# An antibody Fv against a HIT domain-containing protein

The starting design is an antibody Fv that rests its three VH loops on a HIT domain-containing protein from Micrococcales, mostly against the target's own loops.

Target sequence: MTECTLCAGNARPESALPPRERVRVTEHWRVIAHRSALPGWMLVFPRRHVESLADLTEGEAAELGAVLRAGTRALVDAVGADRSYVMQFSEGIRHLHFSLVPRMADLPADRRGAKIGAYNAQDTPLGEEERDRIALSLRSRWP

Starting design: VH: QVQLVQSGAEVKKPGASVKVSCKAFGYIFLMYGIHWVRQAPGQGLEWVGWIYQVGGTTNYAQKFQGRVTMTRDTSISTAYMELSRLRSDDTAVYYCARRSSSRRHGFIWGQGTMVTVSS VL: DIQMTQSPSSVSASVGDRVTIACRASESISKHLNWYQQRPGKAPQLLIYAASRLHSGVPSRFSGSGSGTDFTLTINSLQPEDFATYYCQQSKDTPMTFGGGTKLEIK

Here is the predicted structure of the unmutated complex.
Amino acid sequence: MTECTLCAGNARPESALPPRERVRVTEHWRVIAHRSALPGWMLVFPRRHVESLADLTEGEAAELGAVLRAGTRALVDAVGADRSYVMQFSEGIRHLHFSLVPRMADLPADRRGAKIGAYNAQDTPLGEEERDRIALSLRSRWP
Amino acid sequence: QVQLVQSGAEVKKPGASVKVSCKAFGYIFLMYGIHWVRQAPGQGLEWVGWIYQVGGTTNYAQKFQGRVTMTRDTSISTAYMELSRLRSDDTAVYYCARRSSSRRHGFIWGQGTMVTVSS
Amino acid sequence: DIQMTQSPSSVSASVGDRVTIACRASESISKHLNWYQQRPGKAPQLLIYAASRLHSGVPSRFSGSGSGTDFTLTINSLQPEDFATYYCQQSKDTPMTFGGGTKLEIK
């Protein structure tokens, strides 16, 4: 049985999670500040181990749009994003997860769209303290 | 409150270099790029370039390419613009600026730094 | 780069007059246009963003209109404190270019 890092975090009491691991926790979803060089990159994933959108319950599916909308609002209000990117691959970690990524107006052309992943592959990720600060900012602006 | 505080006025001779600083307060420095804009006396606003704090990516107006260097020190939330091989027509107020919270908002400006180039 | 053309370069007007300043972009910028007021010796101050939205604290006598390539700043009842230079700026993409400015002089 392969250990799932997202499930391990989901099994902990919410109060025991550091801010970076609990930007938002809803009935069906958890939102974290991802370990990225790009401030505000969030992961959005179900609290239940699910590997496909097709396998979401009706309740999980119904909540997803509201979570993505609220997370995007938080990016605009707390981070100053122009808009967001929403991406789902779940190749390495099979637990279904969406990246919710701030599209900053000043984003360099070679880092836009599909190229946004370069921030995770080519740049030094933010440390835990910085991720916590960003998570608290996003949480405070979450509707 | 978001604030950008710039270094003081400079007087330089032609051929010298100048380095202007811009210290950021009231926000997470890494989240926004810093733009540099200059204004010659009695003239309009001219964009010089910008630096995005993550990775230190820069983009300079063609006119300044090869003479301007923009850097930042993330540990003290400070951006820098250095202009080399100064000429008399580089005399201007140099502003640092950050975008407000969305594309639809304009710049938040520093107070400006007067750079005078004279013999 | 997106070029911004602003006209007129200067205007003389009296208190109470209606003043209109035009700004044209070299390509569509949708509503991504800002207007700034700059008093002598001061940094520019935001007046209008998103072509028509008043920045906090800006008097209602200021208004902006336009979309695409053609934009207008209007001051409906000129006051003595409106003596300044006005700039448009596109904020669609970098470089965020400026119009050449309009100096508003009070007769």

Numbering runs sequentially along each chain. CDR-H1 lies against target Pro39, Val79 and Ile134, while CDR-H2 covers target Ala37, Leu38, Pro108 and Tyr119. All three loops meet at target Asp106, and VH Arg103 in CDR-H3 forms a salt bridge with target Asp82.

All structures and binding changes described here are computed predictions, not experimental observations. Each trial mutates the reference, the best design so far, and is compared with it.

## Across the VH loops

In trial 1, VH Tyr52 touches target Leu38, Pro108 and Tyr119, and VH Arg99 touches target Ala105 and Asp106. What follows from mutating Tyr52 to Met and Arg99 to Val?

Predicted affinity is lower, and the variant has no reliable placement on the target. Losing either the aromatic ring or the positive charge near an aspartate could be responsible.

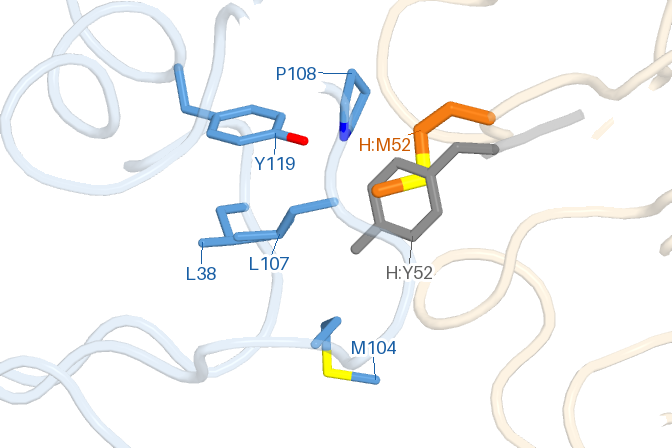
VH Tyr52 (old side chain, gray) to Met (new, orange), with target Leu38, Pro108 and Tyr119 (blue). Dashes in these pictures mark polar contacts in a single prediction; the text follows the consensus of the predictions, so the two can differ.

Trial 2 changes VH Ile28 to Leu against target Ile134, VH Tyr52 to Gln against target Pro108, and VH Ser101 to Lys where it grazes target Gly80. How does this compare?

It comes out behind in the prediction, with an uncertain binding mode. Glutamine may cover nonpolar surface less well than tyrosine, but the three effects cannot be separated.

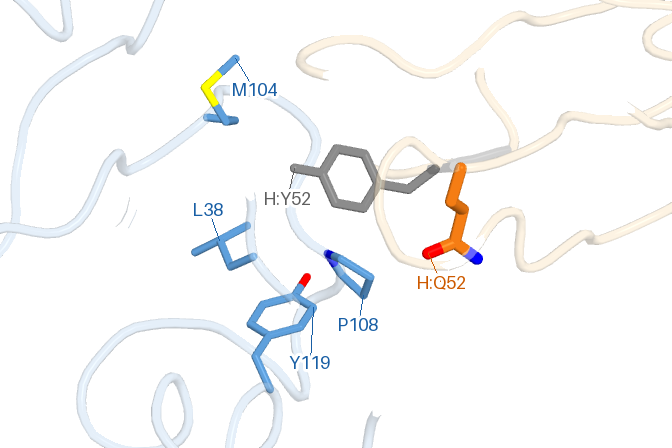
VH Tyr52 to Gln, with target Leu38, Pro108 and Tyr119.

VH Ile28 and Leu30 rest on target Ile134 and Pro39, respectively. What happens when trial 3 mutates Ile28 to Gln and Leu30 to Lys?

The pair is predicted to weaken binding. No dependable structure emerges, though polar side chains plausibly suit these hydrophobic partners poorly.

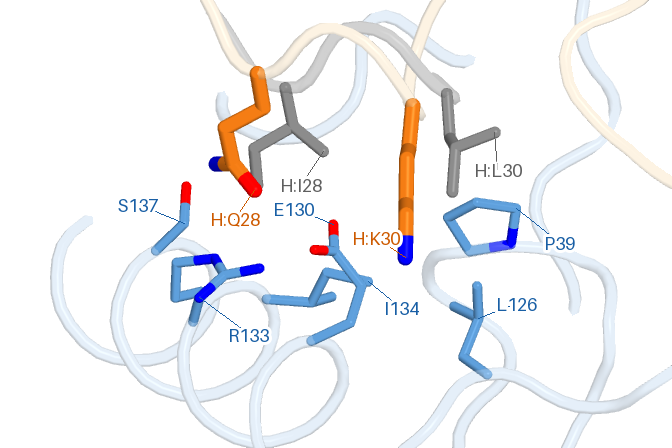
VH Ile28 to Gln and Leu30 to Lys, with target Pro39 and Ile134.

VH Ser101 and Ser102 brush target Gly80, and the latter also brushes target Ala81. How does trial 4, Ser101 to His with Ser102 to Leu, fare?

It is predicted to be damaging. The new contacts are unresolved, but larger side chains may be hard to fit so near the target backbone.

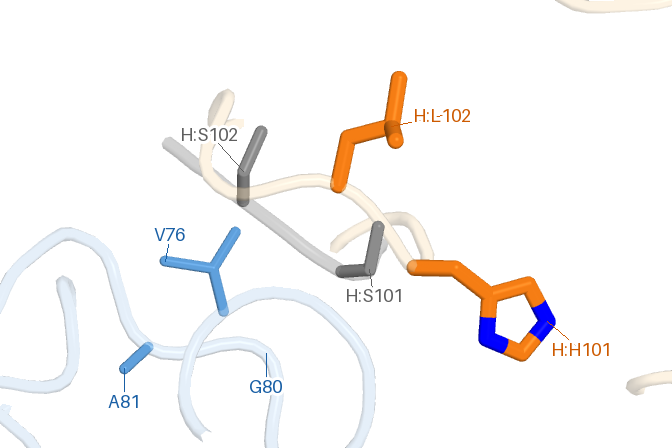
VH Ser101 to His and Ser102 to Leu, laid onto the reference pose, with target Val76, Gly80 and Ala81.

Trial 5 takes VH Ile28 to Phe at target Ile134, VH Met31 to Leu at target Pro39 and Val79, and VH Val54 to Phe at target Ala37 and Tyr119. What is the effect?

The set is predicted to destabilize the complex, and its geometry is uncertain. All three positions remain hydrophobic, which suggests that shape matters too.

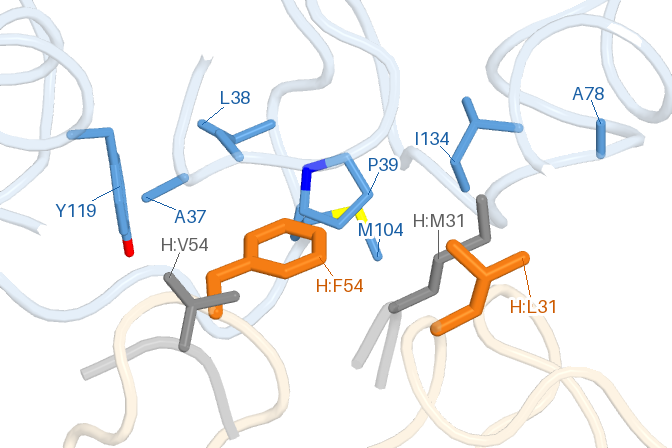
VH Val54 to Phe and Met31 to Leu, with target Ala37, Pro39 and Tyr119.

VH Trp50 lies against target Asp106 and shares target Pro108 with VH Tyr52. What if trial 6 mutates Trp50 to Tyr, Tyr52 to Asn and, beside target Ile134, VH Ile28 to Val?

Predicted affinity is lower, with no trustworthy pose. Each side chain shrinks, so lost packing is a possible cause. The starting design remains the reference.

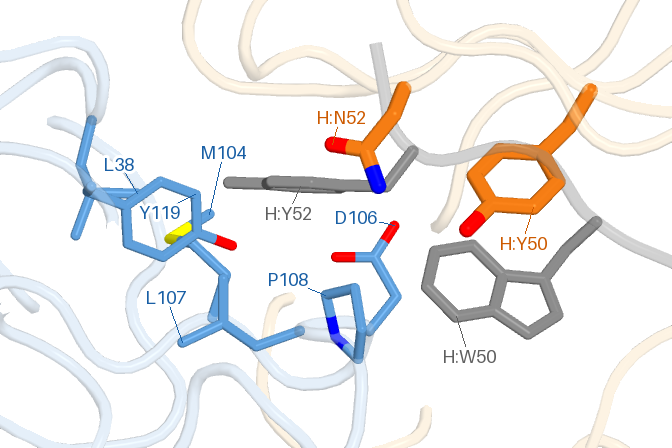
VH Tyr52 to Asn and Trp50 to Tyr, with target Asp106, Pro108 and Tyr119.

## CDR-H1 and its neighbors

VH Gly33 makes only glancing contact with target Asp106. What does Gly33 to Ser do in trial 7?

It is predicted to strengthen binding and is carried forward. The serine sits against target Asp106 and hydrogen-bonds to it. Pairing a small hydroxyl with the carboxylate apparently outweighs the loss of VH Tyr32's contacts with target Val79 and Met104, and a new approach of VH Arg104 to the like-charged target Arg103.

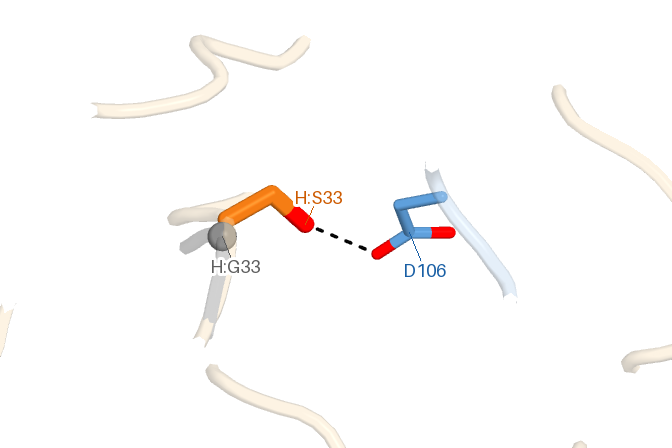
VH Gly33 to Ser, with target Asp106.

VH Met31 contacts target Pro39 and Val79, while VH Ser101 now has no steady partner. Where does trial 8, Met31 to Ile with Ser101 to Gly, land?

It comes out ahead in the prediction and becomes the reference. The isoleucine keeps both partners, and the glycine skims target Gly80. VH Tyr32 regains its hydrogen bond to the target Val79 backbone, VH Ile28 reaches target Arg133, and VH Ser102 meets target Asp82, although VH Leu30 leaves target Pro39. A stiffer hydrophobic side chain, a more flexible CDR-H3, or both may improve the fit.

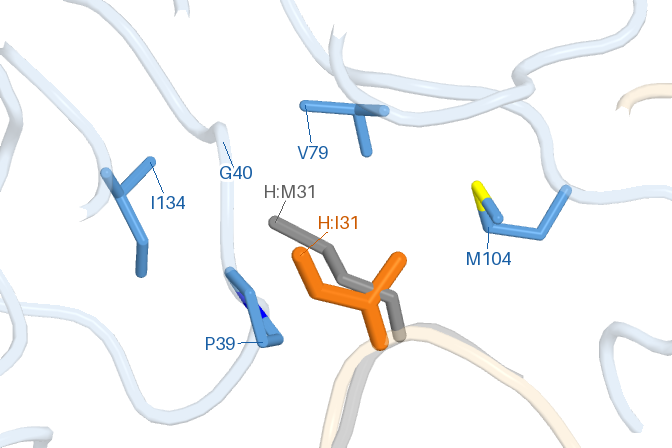
VH Met31 to Ile, with target Pro39 and Val79.

## The base of CDR-H3

VH Arg99 now touches target Ala105 and forms a salt bridge with target Asp106. What comes of Arg99 to His in trial 9?

Predicted affinity is far lower. Histidine makes no lasting target contact, VH His35 loses its hydrogen bond to target Asp106, and VH Trp50 leaves target Pro108. Shorter and mostly neutral, histidine probably cannot replace arginine's reach and charge.

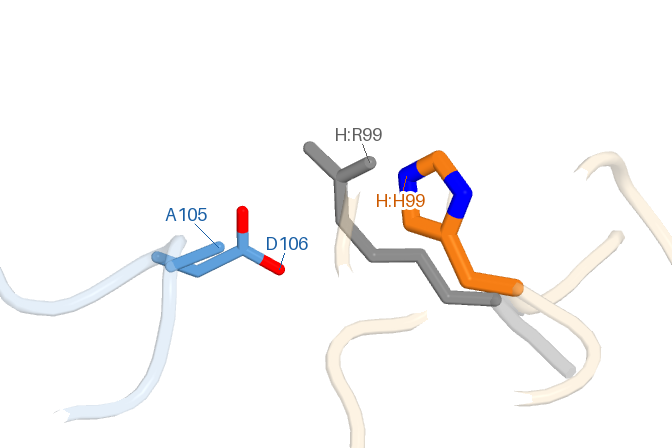
VH Arg99 to His, with target Ala105 and Asp106.

Trial 10 changes the same salt-bridging VH Arg99 to Pro. How does the complex respond?

The mutation is predicted to destabilize it. Proline only grazes target Asp106, and VH Arg103 swaps its salt bridge from target Asp82 to Asp106. One arginine seems unable to serve both acidic sites.

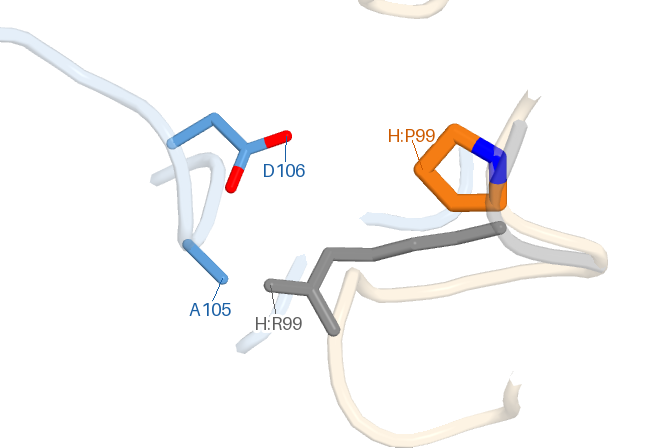
VH Arg99 to Pro, with target Ala105 and Asp106.

## The Tyr119 patch and Asp106 loop of the target

VH Val54 nestles against target Ala37 and Tyr119. What does trial 11, Val54 to Tyr, bring?

It is predicted to be severely damaging, and the variant cannot be placed with confidence. The ring may be too large for a site that seems closely matched to valine.

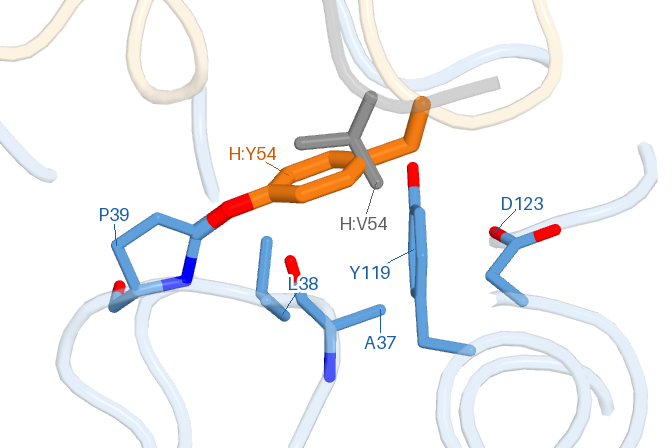
VH Val54 to Tyr, with target Ala37, Pro39 and Tyr119.

VH Ser33 hydrogen-bonds to target Asp106. What happens when trial 12 returns Ser33 to Gly?

The reversal is predicted to weaken binding greatly. Glycine has no steady contact, and VH Ser102's packing and VH Arg103's salt bridge at target Asp82 also disappear. Together with trial 7, this suggests that the hydroxyl helps seat the wider interface.

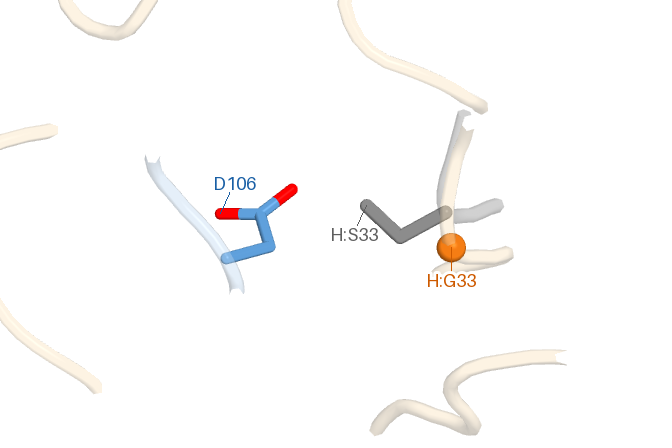
VH Ser33 to Gly, with target Asp106.

VH Tyr32 bonds to the target Val79 backbone, VH Val54 touches target Ala37 and Tyr119, and VH Gly101 skims target Gly80. How does trial 13 fare with Tyr32 to Phe, Val54 to Ala and Gly101 to Ser?

It comes out behind in the prediction. Phenylalanine still lies on target Gly80 but cannot form the hydrogen bond, alanine trades its partners for target Pro39, and serine finds none. Any of these could contribute.

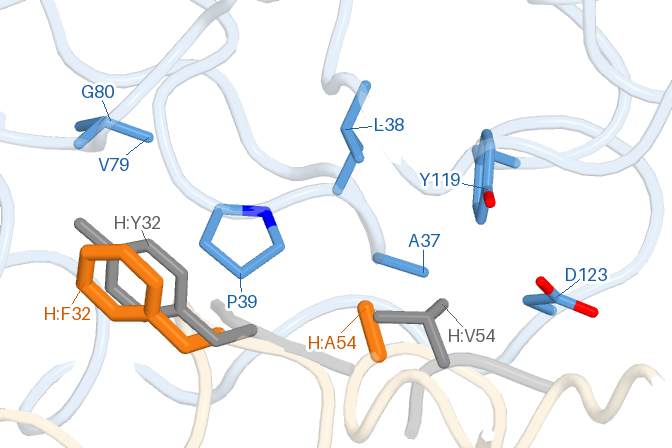
VH Val54 to Ala and Tyr32 to Phe, with target Ala37, Pro39, Val79 and Tyr119.

VH Ile28 rests on target Arg133 and Ile134, and VH Arg99 pairs with target Asp106. What results from trial 14, Ile28 to Phe with Arg99 to Ser?

Predicted affinity is much lower. The ring contacts target Glu130 and Arg133 but misses Ile134, and serine offers target Asp106 a hydrogen bond in place of the salt bridge. Trials 9 and 10 make the lost arginine a likely cause, though the ring may add to the cost.

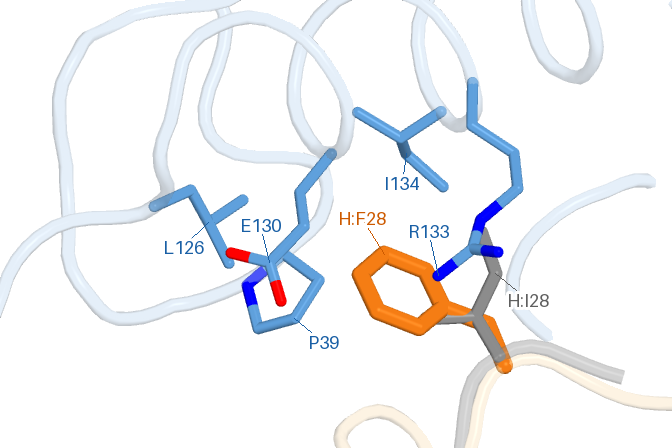
VH Ile28 to Phe, with target Glu130, Arg133 and Ile134.

Trial 15 mutates VH Val54 to Ile, adding one carbon beside target Ala37 and Tyr119. Which way does the prediction move?

The mutation is predicted to destabilize the complex sharply. Isoleucine keeps both partners and adds target Pro39, while VH Arg103 loses its salt bridge with target Asp82. The local contacts do not explain so large a drop, although extra bulk might shift the whole Fv.

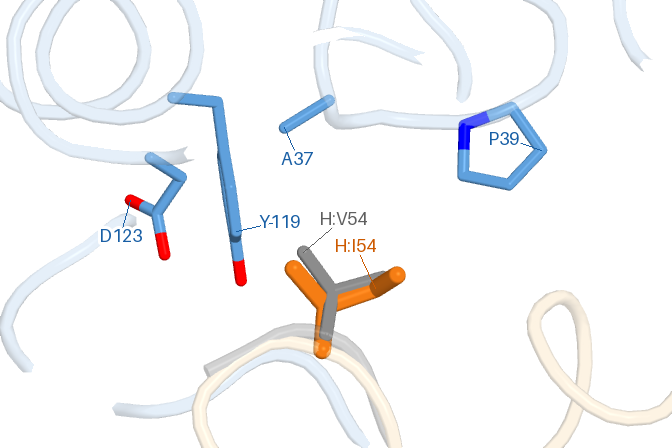
VH Val54 to Ile, with target Ala37, Pro39 and Tyr119.

## Loop positions outside the contact surface

Trial 16 mutates VH Ser100 to Arg, VH His105 to Thr and VL Ser91 to Gly, all at positions without steady target contact. What is the outcome?

The combination is predicted to be advantageous and becomes the reference. The new residues also lack steady contacts, but packing appears between VH Tyr32 and target Met104, VH Arg99 and target Asp106, and VH Arg103 and target Asp82. An indirect effect on loop shape is plausible, though no single mutation can be credited.

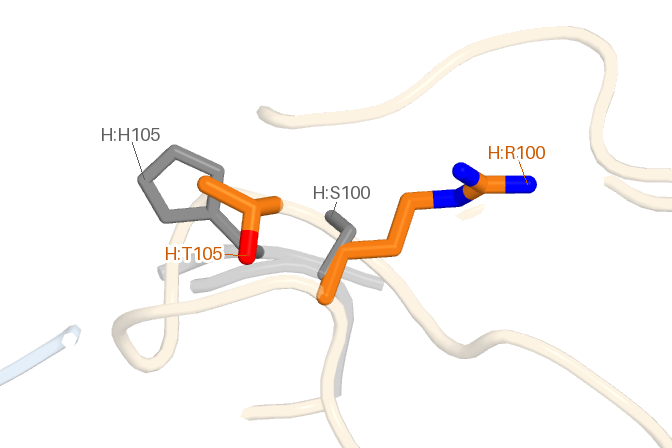
VH Ser100 to Arg and His105 to Thr, with no target residue near enough to draw.

VH Gln53 likewise has no stable partner on the target. What does Gln53 to Leu do in trial 17?

It comes out far behind in the prediction. Leucine finds no partner either, while neighboring VH Tyr52 gains contacts with target Asp106 and Leu107. These contacts leave the result unexplained, but glutamine may support the shape of CDR-H2.

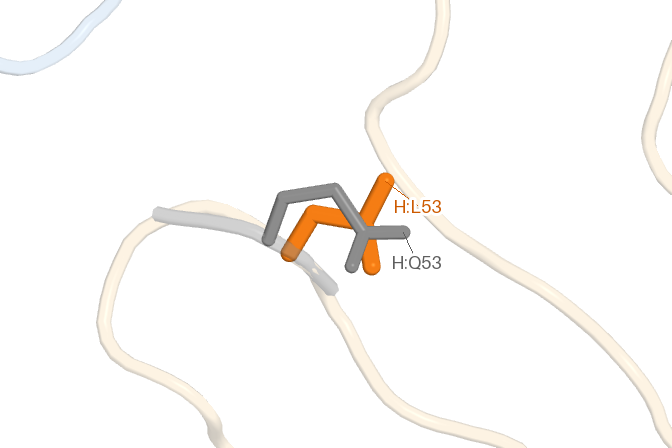
VH Gln53 to Leu, with no target residue near enough to draw.

## The whole interface

The best design is that of trial 16, with far higher predicted affinity than the start and a confidently modelled interface. It carries VH Met31 to Ile, Gly33 to Ser, Ser100 to Arg, Ser101 to Gly and His105 to Thr, plus VL Ser91 to Gly.

Final design: VH: QVQLVQSGAEVKKPGASVKVSCKAFGYIFLIYSIHWVRQAPGQGLEWVGWIYQVGGTTNYAQKFQGRVTMTRDTSISTAYMELSRLRSDDTAVYYCARRRGSRRTGFIWGQGTMVTVSS VL: DIQMTQSPSSVSASVGDRVTIACRASESISKHLNWYQQRPGKAPQLLIYAASRLHSGVPSRFSGSGSGTDFTLTINSLQPEDFATYYCQQGKDTPMTFGGGTKLEIK

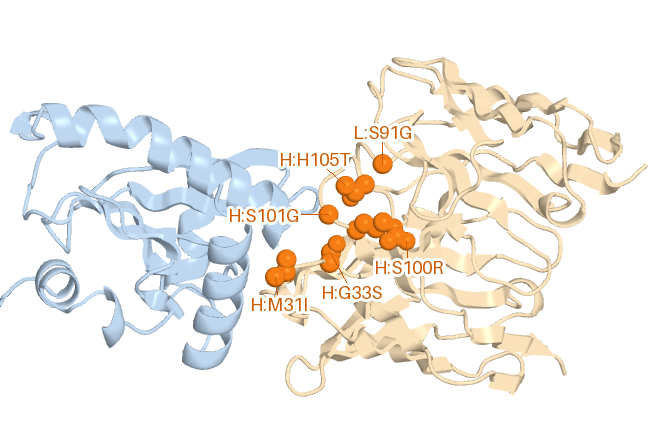
The final complex, with the target pale blue, the binder pale orange and side chains that differ from the start as orange spheres.

The predictions favor a binder that satisfies two target aspartates. Target Asp106 takes hydrogen bonds from VH Ser33 and His35 and a salt bridge from VH Arg99, while target Asp82 pairs with VH Arg103. Around these, they favor closely fitted packing: branched VH Ile28 and Ile31 on target Ile134, Pro39 and Val79, aromatic VH Trp50 and Tyr52 on target Pro108, and compact VH Val54 on target Ala37 and Tyr119. VH Tyr32 adds a hydroxyl for the target Val79 backbone.

Single mutations argue most clearly against removing VH Ser33 or Arg99, enlarging VH Val54, or changing VH Gln53 to Leu. Replacing VH Ile28 or Tyr52 also looks unfavorable in the predictions, though that evidence comes only from combined mutations.